# Tuning a minibinder against a phospholipase D-like domain

Target, a phospholipase D-like domain-containing protein from Lactobacillaceae: MQTKDDLRAGIEFGFIDDSVEASGRYQPALLTNQGGDTILDHLTDELHTTKGFTFAVAFVTEGGLIDIKSTLNDLAQKGIRGRLITSNYLDFNQPKVFKELLKLPNVDVRIINENGFHTKAYSFNHGDYTSVIIGSANLTQTALKKNFEWNLRVTSTGADVKIMDRFFRHRKVPLPRKIFKTRISAKMA

Starting binder, 64 residues: MTDEELSELARKAVRRLMERGLELMAENPLSEEEKERAREGMANIAEFFGFILPENGDFVFVLS

The two are predicted to dock like this:
Amino acid sequence: MQTKDDLRAGIEFGFIDDSVEASGRYQPALLTNQGGDTILDHLTDELHTTKGFTFAVAFVTEGGLIDIKSTLNDLAQKGIRGRLITSNYLDFNQPKVFKELLKLPNVDVRIINENGFHTKAYSFNHGDYTSVIIGSANLTQTALKKNFEWNLRVTSTGADVKIMDRFFRHRKVPLPRKIFKTRISAKMA
Amino acid sequence: MTDEELSELARKAVRRLMERGLELMAENPLSEEEKERAREGMANIAEFFGFILPENGDFVFVLS
């Protein structure tokens, strides 16, 4: 049930044409963590049905990873892969966090070395459509569950999410640890 | 409907959600920290989708 007609109906219902009935999974939503409707719940719901994902998120903590690690392991057992792009300038996301990221068997982890990477975007491929959660929430326990945050969940045919692939194409976790350790050590000094 | 047309419809929905979000900020007593989160979120969303936010004070609010 993932035709373009169903996707169109989902987007139109509630924003453009209230007479169009649509599945709620296609409806755009504002996610703030208020009222017990957490960003984590939406993120894990998207992960449960995804065929592949790309996260571009400036900061990652051990707590954020713990919250989704079980779901990522389930995806690995199904042969479903993802990509995670993050930054190397996080002082509190020291080598321990990057070591945990590298242990994820189904996630291609990349580190952006450029200033100004502040993206917090989570993209989920569902075949005929793509979902994106984007806004203020980094991959941290507090941002996914507790803080007031400001994110949108939006669906489309994937044209709007090609920005995620651009971030991914030029960065990879350095297999020679030298570059990674040098940047982390300089920040710690 | 082409992929391009569907993508444009999705962009319309995002724009309207952003406008509703500004209304919610005006209606709800948010802490300064919470307002900063909303500004950051809106800026990241606008950058991702290529929007220019209206300069009606809310845009200045987002930058400051």
């Amino acid at each position: 049930m993932q035709t373009k007609d169903d996707l169109r109906a989902g987007i139109e219902f509630g924003f453009i044409d209230d007479s169009v009935e649509a599945s709620g999974r296609y409806q755009p939503a504002l996610l703030t963590n208020q009222g017990g409707d957490t960003i984590l719940d939406h993120l894990t719901d998207e992960l449960h049905t995804t065929k592949g994902f790309t996260f571009a998120v400036a900061f990652v903590t051990e707590g954020g990873l713990i919250d989704i690690k079980s779901t990522l392991n389930d995806l690995a057992q199904k042969g479903i892969r993802g990509r995670l792009i993050t930054s190397n300038y996080l002082d509190f996301n020291q080598p321990k966090v990057f070591k945990e990221l590298l242990k994820l068997p189904n996630v291609d982890v990349r580190i952006i070395n450029e200033n100004g990477f502040h993206t917090k975007a989570y993209s989920f491929n569902h075949g005929d459509y793509t979902s994106v959660i984007i806004g203020s929430a980094n991959l941290t326990q507090t941002a996914l569950k507790k803080n007031f945050e400001w994110n949108l969940r939006v669906t489309s045919t994937g044209a709007d999410v090609k920005i995620m692939d651009r971030f991914f194409r030029h960065r990879k976790v350095p297999l020679p640890r030298k570059i990674f350790k040098t940047r982390i050590s300089a920040k710690m000094a | 409907m082409t992929d391009e047309e569907l993508s444009e419809l999705a962009r319309k929905a995002v724009r309207r959600l952003m406008e509703r979000g500004l209304e919610l900020m005006a209606e709800n007593p948010l802490s300064e920290e919470e307002k900063e989160r909303a500004r950051e979120g809106m800026a990241n969303i606008a950058e991702f989708f290529g929007f220019i936010l209206p300069e009606n004070g809310d845009f200045v609010f987002v930058l400051s």

The site combines a largely hydrophobic strand surface (Val132, Ile134, Trp150, Leu152, Val154), flanking helices, and loops bearing Pro28, Gly135 and Phe148. The binder lays two helices across it. All structures and binding effects here are computed, and none has been tested experimentally.

Each variant is built on the working design, the best so far, and compared with it. Substitutions are always in the binder; residues with three-letter names are the target's unless labelled as the binder's.

## 1. L24F, A38Q, G41R, I45A

This variant's predicted binding is far weaker than the starting design's, and it has no reliable modelled pose. Binder Ala38 and Gly41 sit by Trp150, where longer side chains may not fit, while I45A trims a side chain that covers Ile134, Gly135 and Leu152. Position 24 has no lasting contact to lose. Crowding and lost packing are both plausible causes.

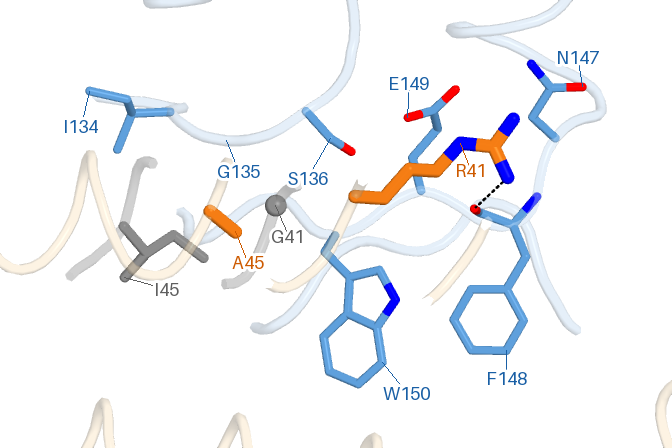
G41R and I45A near Ile134, Gly135 and Trp150, with old side chains gray, new ones orange and target residues blue. These views use one predicted model apiece and draw its polar contacts as dashes; the discussion ignores those that don't recur across predictions.

## 2. D3P, L9E, E40R, F49H

The prediction for this set is strongly affinity-reducing, again without a trustworthy pose. D3P removes the acid that pairs with Lys4, L9E puts an acid near Glu12, and E40R turns Lys120's salt-bridge partner positive. F49H adds polarity at the edge of Ile134. Any of these could contribute.

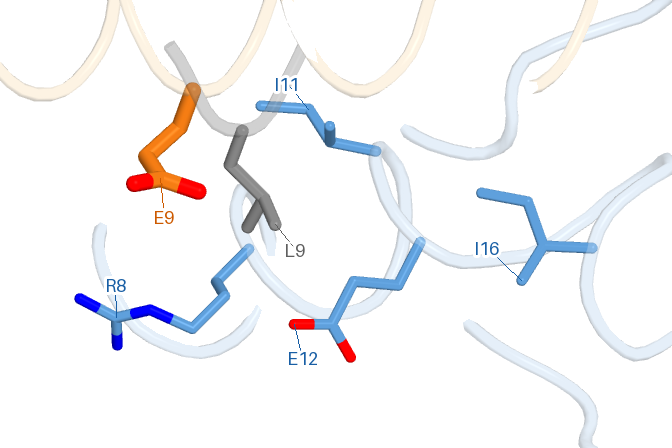
L9E with target Arg8, Ile11, Glu12 and Ile16.

## 3. R11S, R16L, L17F, I45M

Introducing these substitutions leaves predicted affinity about level, so the starting design stays. R11S gives up a salt bridge to Asp160, and R16L trades a hydrogen bond to the Phe15 backbone for contact with Ile16. Binder Phe17 exchanges Pro28 and Ala29 for Leu30, while binder Met45 keeps the isoleucine's partners and adds Trp150 and Asn151. Gains and losses may cancel.

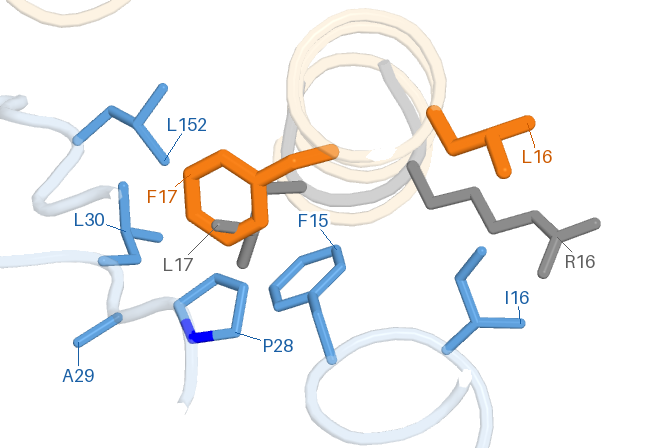
L17F and R16L with target Phe15, Ile16, Pro28, Leu30 and Leu152.

## 4. L17I, N44D

For this pair, computed affinity declines. Binder Ile17, in the first helix, keeps most of the leucine's neighbours. In the second helix, N44D swaps a hydrogen bond to the Gly135 backbone for a salt bridge to Lys120, and the binder shifts. Aspartate lacks asparagine's hydrogen-bond donor, which may matter more than the new charge pair.

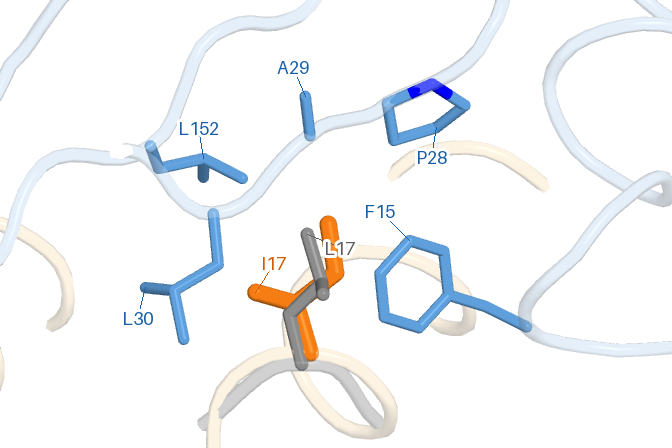
L17I with target Phe15, Pro28, Ala29, Leu30 and Leu152.

## 5. L6D, F49N

The predicted verdict here is an impaired binder. Binder Leu6 rests against Lys4, Leu7, Arg8 and Thr157, whereas aspartate holds no contact despite the positive charges nearby. F49N loses a marginal contact, and the pose moves. Position 6 probably uses the greasy stems of those basic side chains more than their charges.

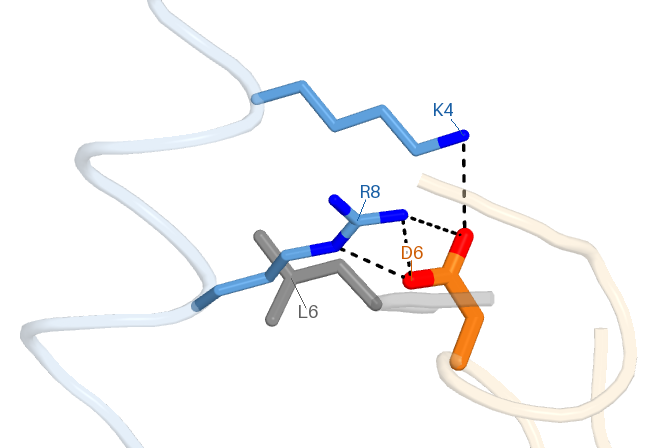
L6D near target Lys4 and Arg8, with the old binder laid onto the new pose.

## 6. A13F, E34L, R37D, E40D

This binder is expected to engage the target less tightly. Binder Phe13 extends beyond Pro28 to Ile11, Phe15 and Leu152, but the pose shifts and binder Val14 leaves Leu152 and Val154, suggesting the ring displaces useful packing. R37D brings a like charge close to Glu149. E34L moves from Phe148 to Asn147, and E40D keeps the Lys120 salt bridge.

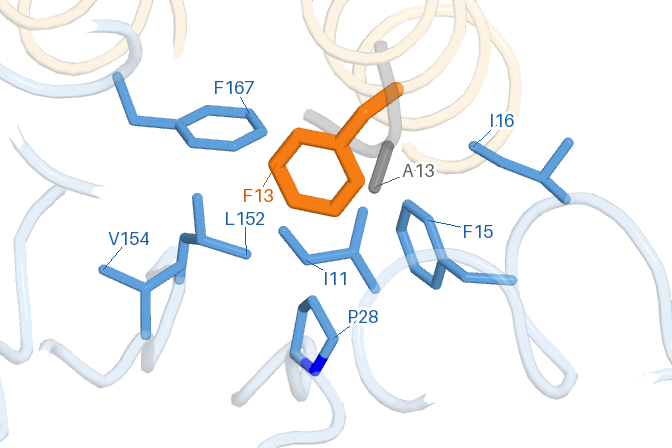
A13F with target Ile11, Phe15, Pro28, Leu152 and Val154.

## 7. R11Y, V14I, I52L, L53F

This variant's modelled binding is stronger, and it becomes the working design. V14I adds a carbon against Leu152 and Val154, plausibly filling that surface better. R11Y drops the Asp160 salt bridge, and positions 52 and 53 make no persistent contact before or after. Elsewhere, binder Met18 reaches Trp150, binder Phe49 reaches Leu152 and binder Phe51 reaches Phe167. No single substitution can be credited.

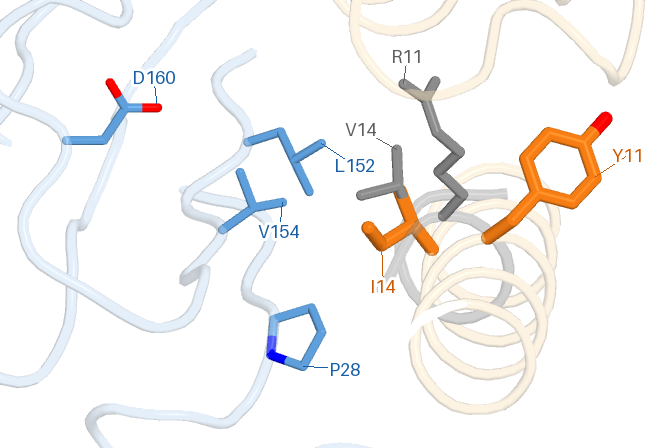
V14I and R11Y with target Pro28, Leu152, Val154 and Asp160.

## 8. L9M, F48Y

The computed effect of this pair is affinity-reducing. Binder Met9 retains Glu12 but loses the leucine's contacts with Arg8 and Ile11. Binder Tyr48 stays on Val132, Ile134 and Phe167 but loses Ile163, and its hydroxyl may suit this nonpolar patch poorly.

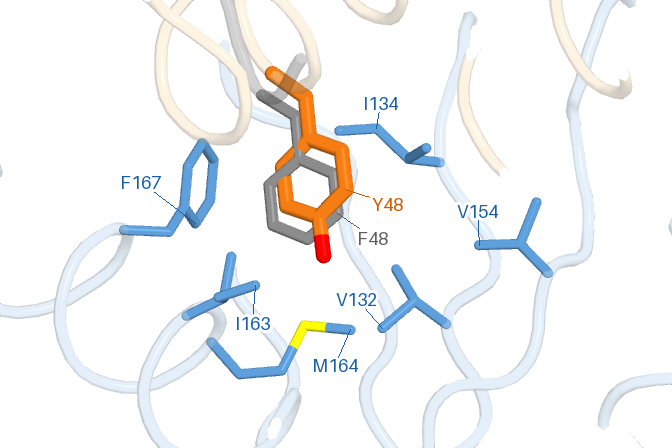
F48Y with target Val132, Ile134, Ile163 and Phe167.

## 9. R37Y, E40Y, E47R, D58S

Introducing this set sharply lowers predicted affinity and leaves the pose uncertain. The tyrosines replace binder Arg37, which hydrogen-bonds to the Phe148 backbone, and binder Glu40, which pairs with Lys120. E47R puts a positive charge by Arg171, while D58S changes a loop residue with no stable contact. Disrupted polar pairing along the second helix is a likely cause.

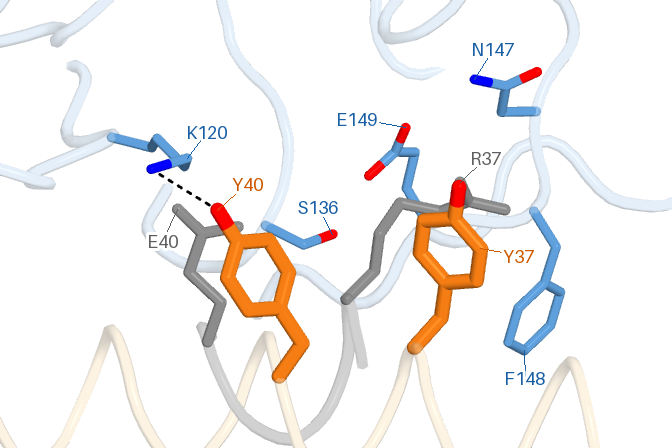
R37Y and E40Y with target Lys120, Asn147, Phe148 and Glu149.

## 10. G21I, M25Q, E34S, F51N

For this variant, expected affinity falls. Binder Ile21 settles on Trp150 and binder Ser34 hydrogen-bonds to it. However, M25Q gives up both Phe148 and Trp150, F51N keeps Phe167 but loses Arg166 and His170, and binder Met18 comes off Trp150. The new contacts apparently cannot repay the lost hydrophobic cover.

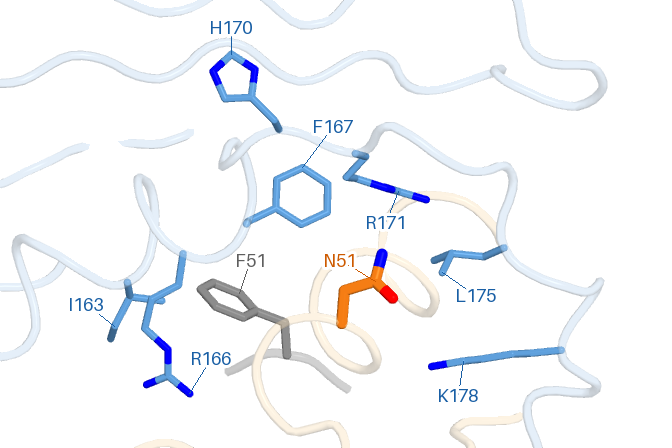
F51N with target Arg166, Phe167 and His170.

## 11. L9E, F48W

The modelled verdict on this pair is a poorer binder. L9E replaces packing on Arg8, Ile11 and Glu12 with an acid close to Glu12, which should repel it. Binder Trp48 loses Ile163 but gains Val154 and Met164. The charge clash could be masking a tolerable ring, so tryptophan itself remains an open question.

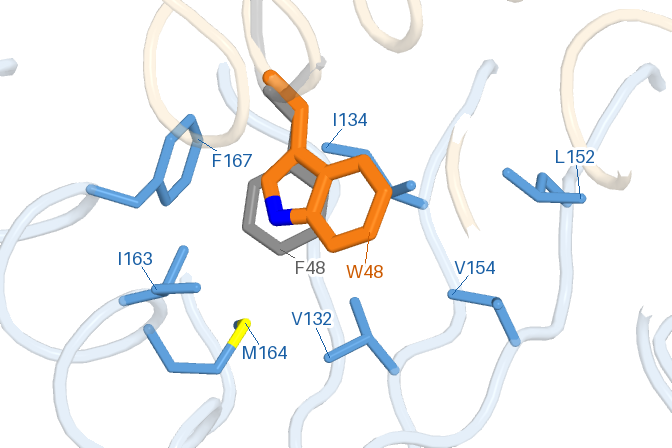
F48W with target Val132, Ile134, Val154, Met164 and Phe167.

## 12. R16E, L17F, E34T, F49S

This binder is predicted to engage the target far less tightly. F49S loses Leu152, and L17F trades Pro28 and Ala29 for it. The pose shifts, taking binder Met18 off Trp150 and binder Leu30 off Phe148. R16E stays peripheral and E34T keeps Phe148. Since L17F also appears in neutral variant 3, suspicion falls more on F49S or the combination, though the contacts hardly explain so large a drop.

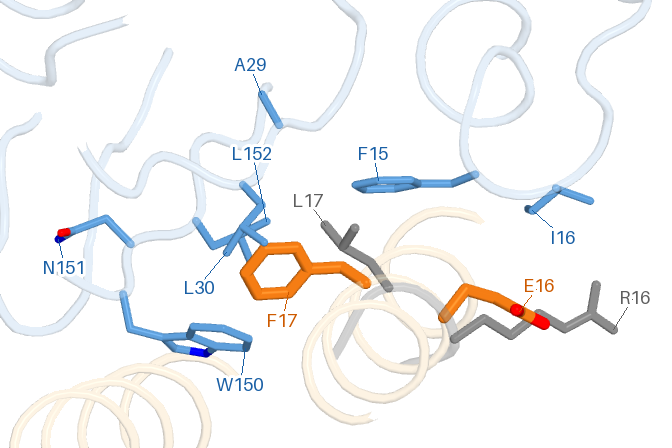
L17F and R16E with target Phe15, Ile16, Ala29, Leu30 and Leu152.

## 13. N44D, F51I

This variant's computed binding is weaker than the working design's. As in variant 4, binder Asp44 gains Lys120 at the expense of the Gly135 backbone hydrogen bond. Binder Ile51 holds Phe167 and His170 but misses Arg166. The repeat points toward asparagine at 44, although N44D is never tested alone.

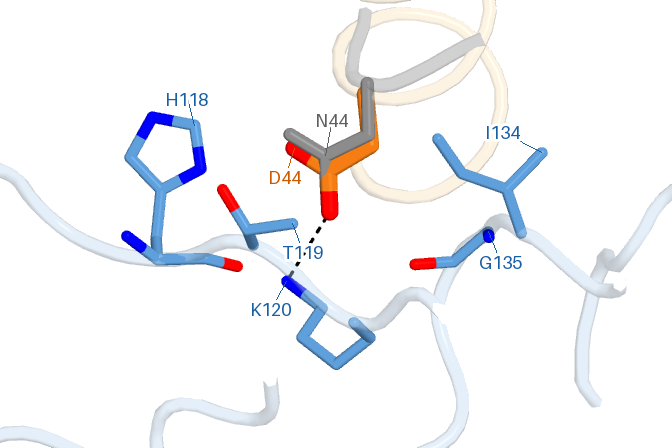
N44D with target Lys120, Ile134 and Gly135.

## 14. L9R, L22M, L30M, F51E

The prediction for this set is affinity-reducing. Binder Arg9 and Glu51 form salt bridges with Asp17 and Arg171 respectively, but both abandon their predecessors' packing. The pose moves and binder Asp3 parts from Lys4. L22M loses a glancing contact with Trp150, while L30M keeps Phe148. Exposed charge pairs seem a poor exchange for nonpolar contact here.

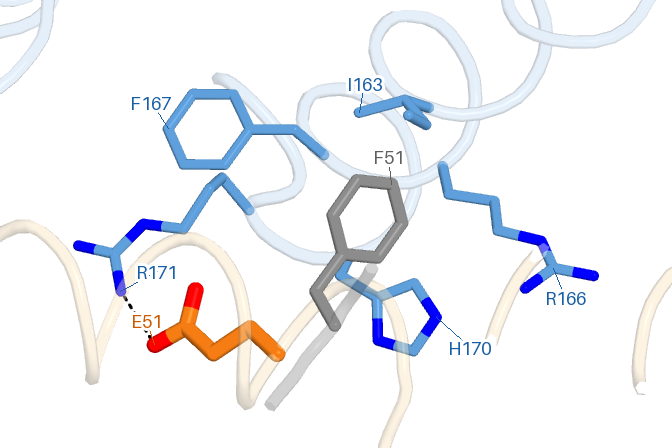
F51E with target Arg166, Phe167, His170 and Arg171.

## 15. E34D, F49M

Introducing this pair raises predicted affinity, and both substitutions are kept. Binder Asp34 lies against Phe148 as the glutamate did, binder Met49 only grazes Leu152, and binder Glu40 now packs against its salt-bridge partner Lys120. These small changes do not clearly explain the gain. Methionine does keep position 49 nonpolar, unlike the histidine, asparagine and serine of poorer variants.

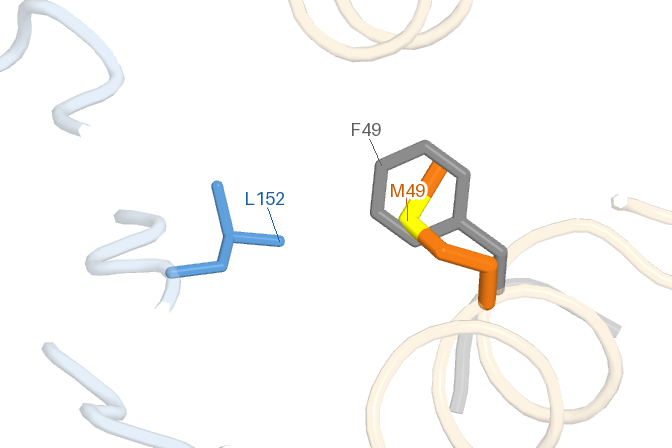
F49M beside target Leu152.

## What this target asks of a binder

Variant 15 is the best overall. It carries R11Y, V14I, E34D, F49M, I52L and L53F, and is predicted to bind far better than the start, with a confidently modelled interface.

Final binder: MTDEELSELAYKAIRRLMERGLELMAENPLSEEDKERAREGMANIAEFMGFLFPENGDFVFVLS

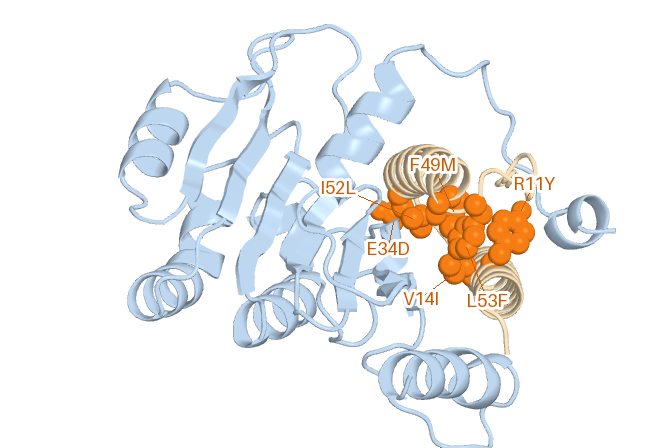
The final complex, with the target pale blue, the binder pale orange and side chains that differ from the start as orange spheres.

Every variant changes several residues, so preferences at single positions are inferences. The predictions favor a continuous nonpolar face. On the binder's first helix, that means leucines at 6 and 9 against the target's N-terminal helix, isoleucine at 14 on Leu152 and Val154, leucine at 17 by Phe15 and Pro28, and methionines at 18 and 25 on Trp150. On the second, it means isoleucine or possibly methionine at 45 over Ile134, phenylalanines at 48 and 51 around Phe167, and a nonpolar residue at 49. Small residues look safest at 13, 38 and 41.

Around that face, the models favor keeping the binder's polar partners: Asp3 for Lys4, Arg37 for the Phe148 backbone and Glu149, Glu40 for Lys120, Asn44 for the Gly135 backbone, and Glu47 for Arg171. The salt bridge to Asp160 appears dispensable. The predictions argue against acids beside Glu12 or Glu149, positive charges facing Lys120 or Arg171, and giving up hydrophobic packing or the Gly135 hydrogen bond to gain a salt bridge.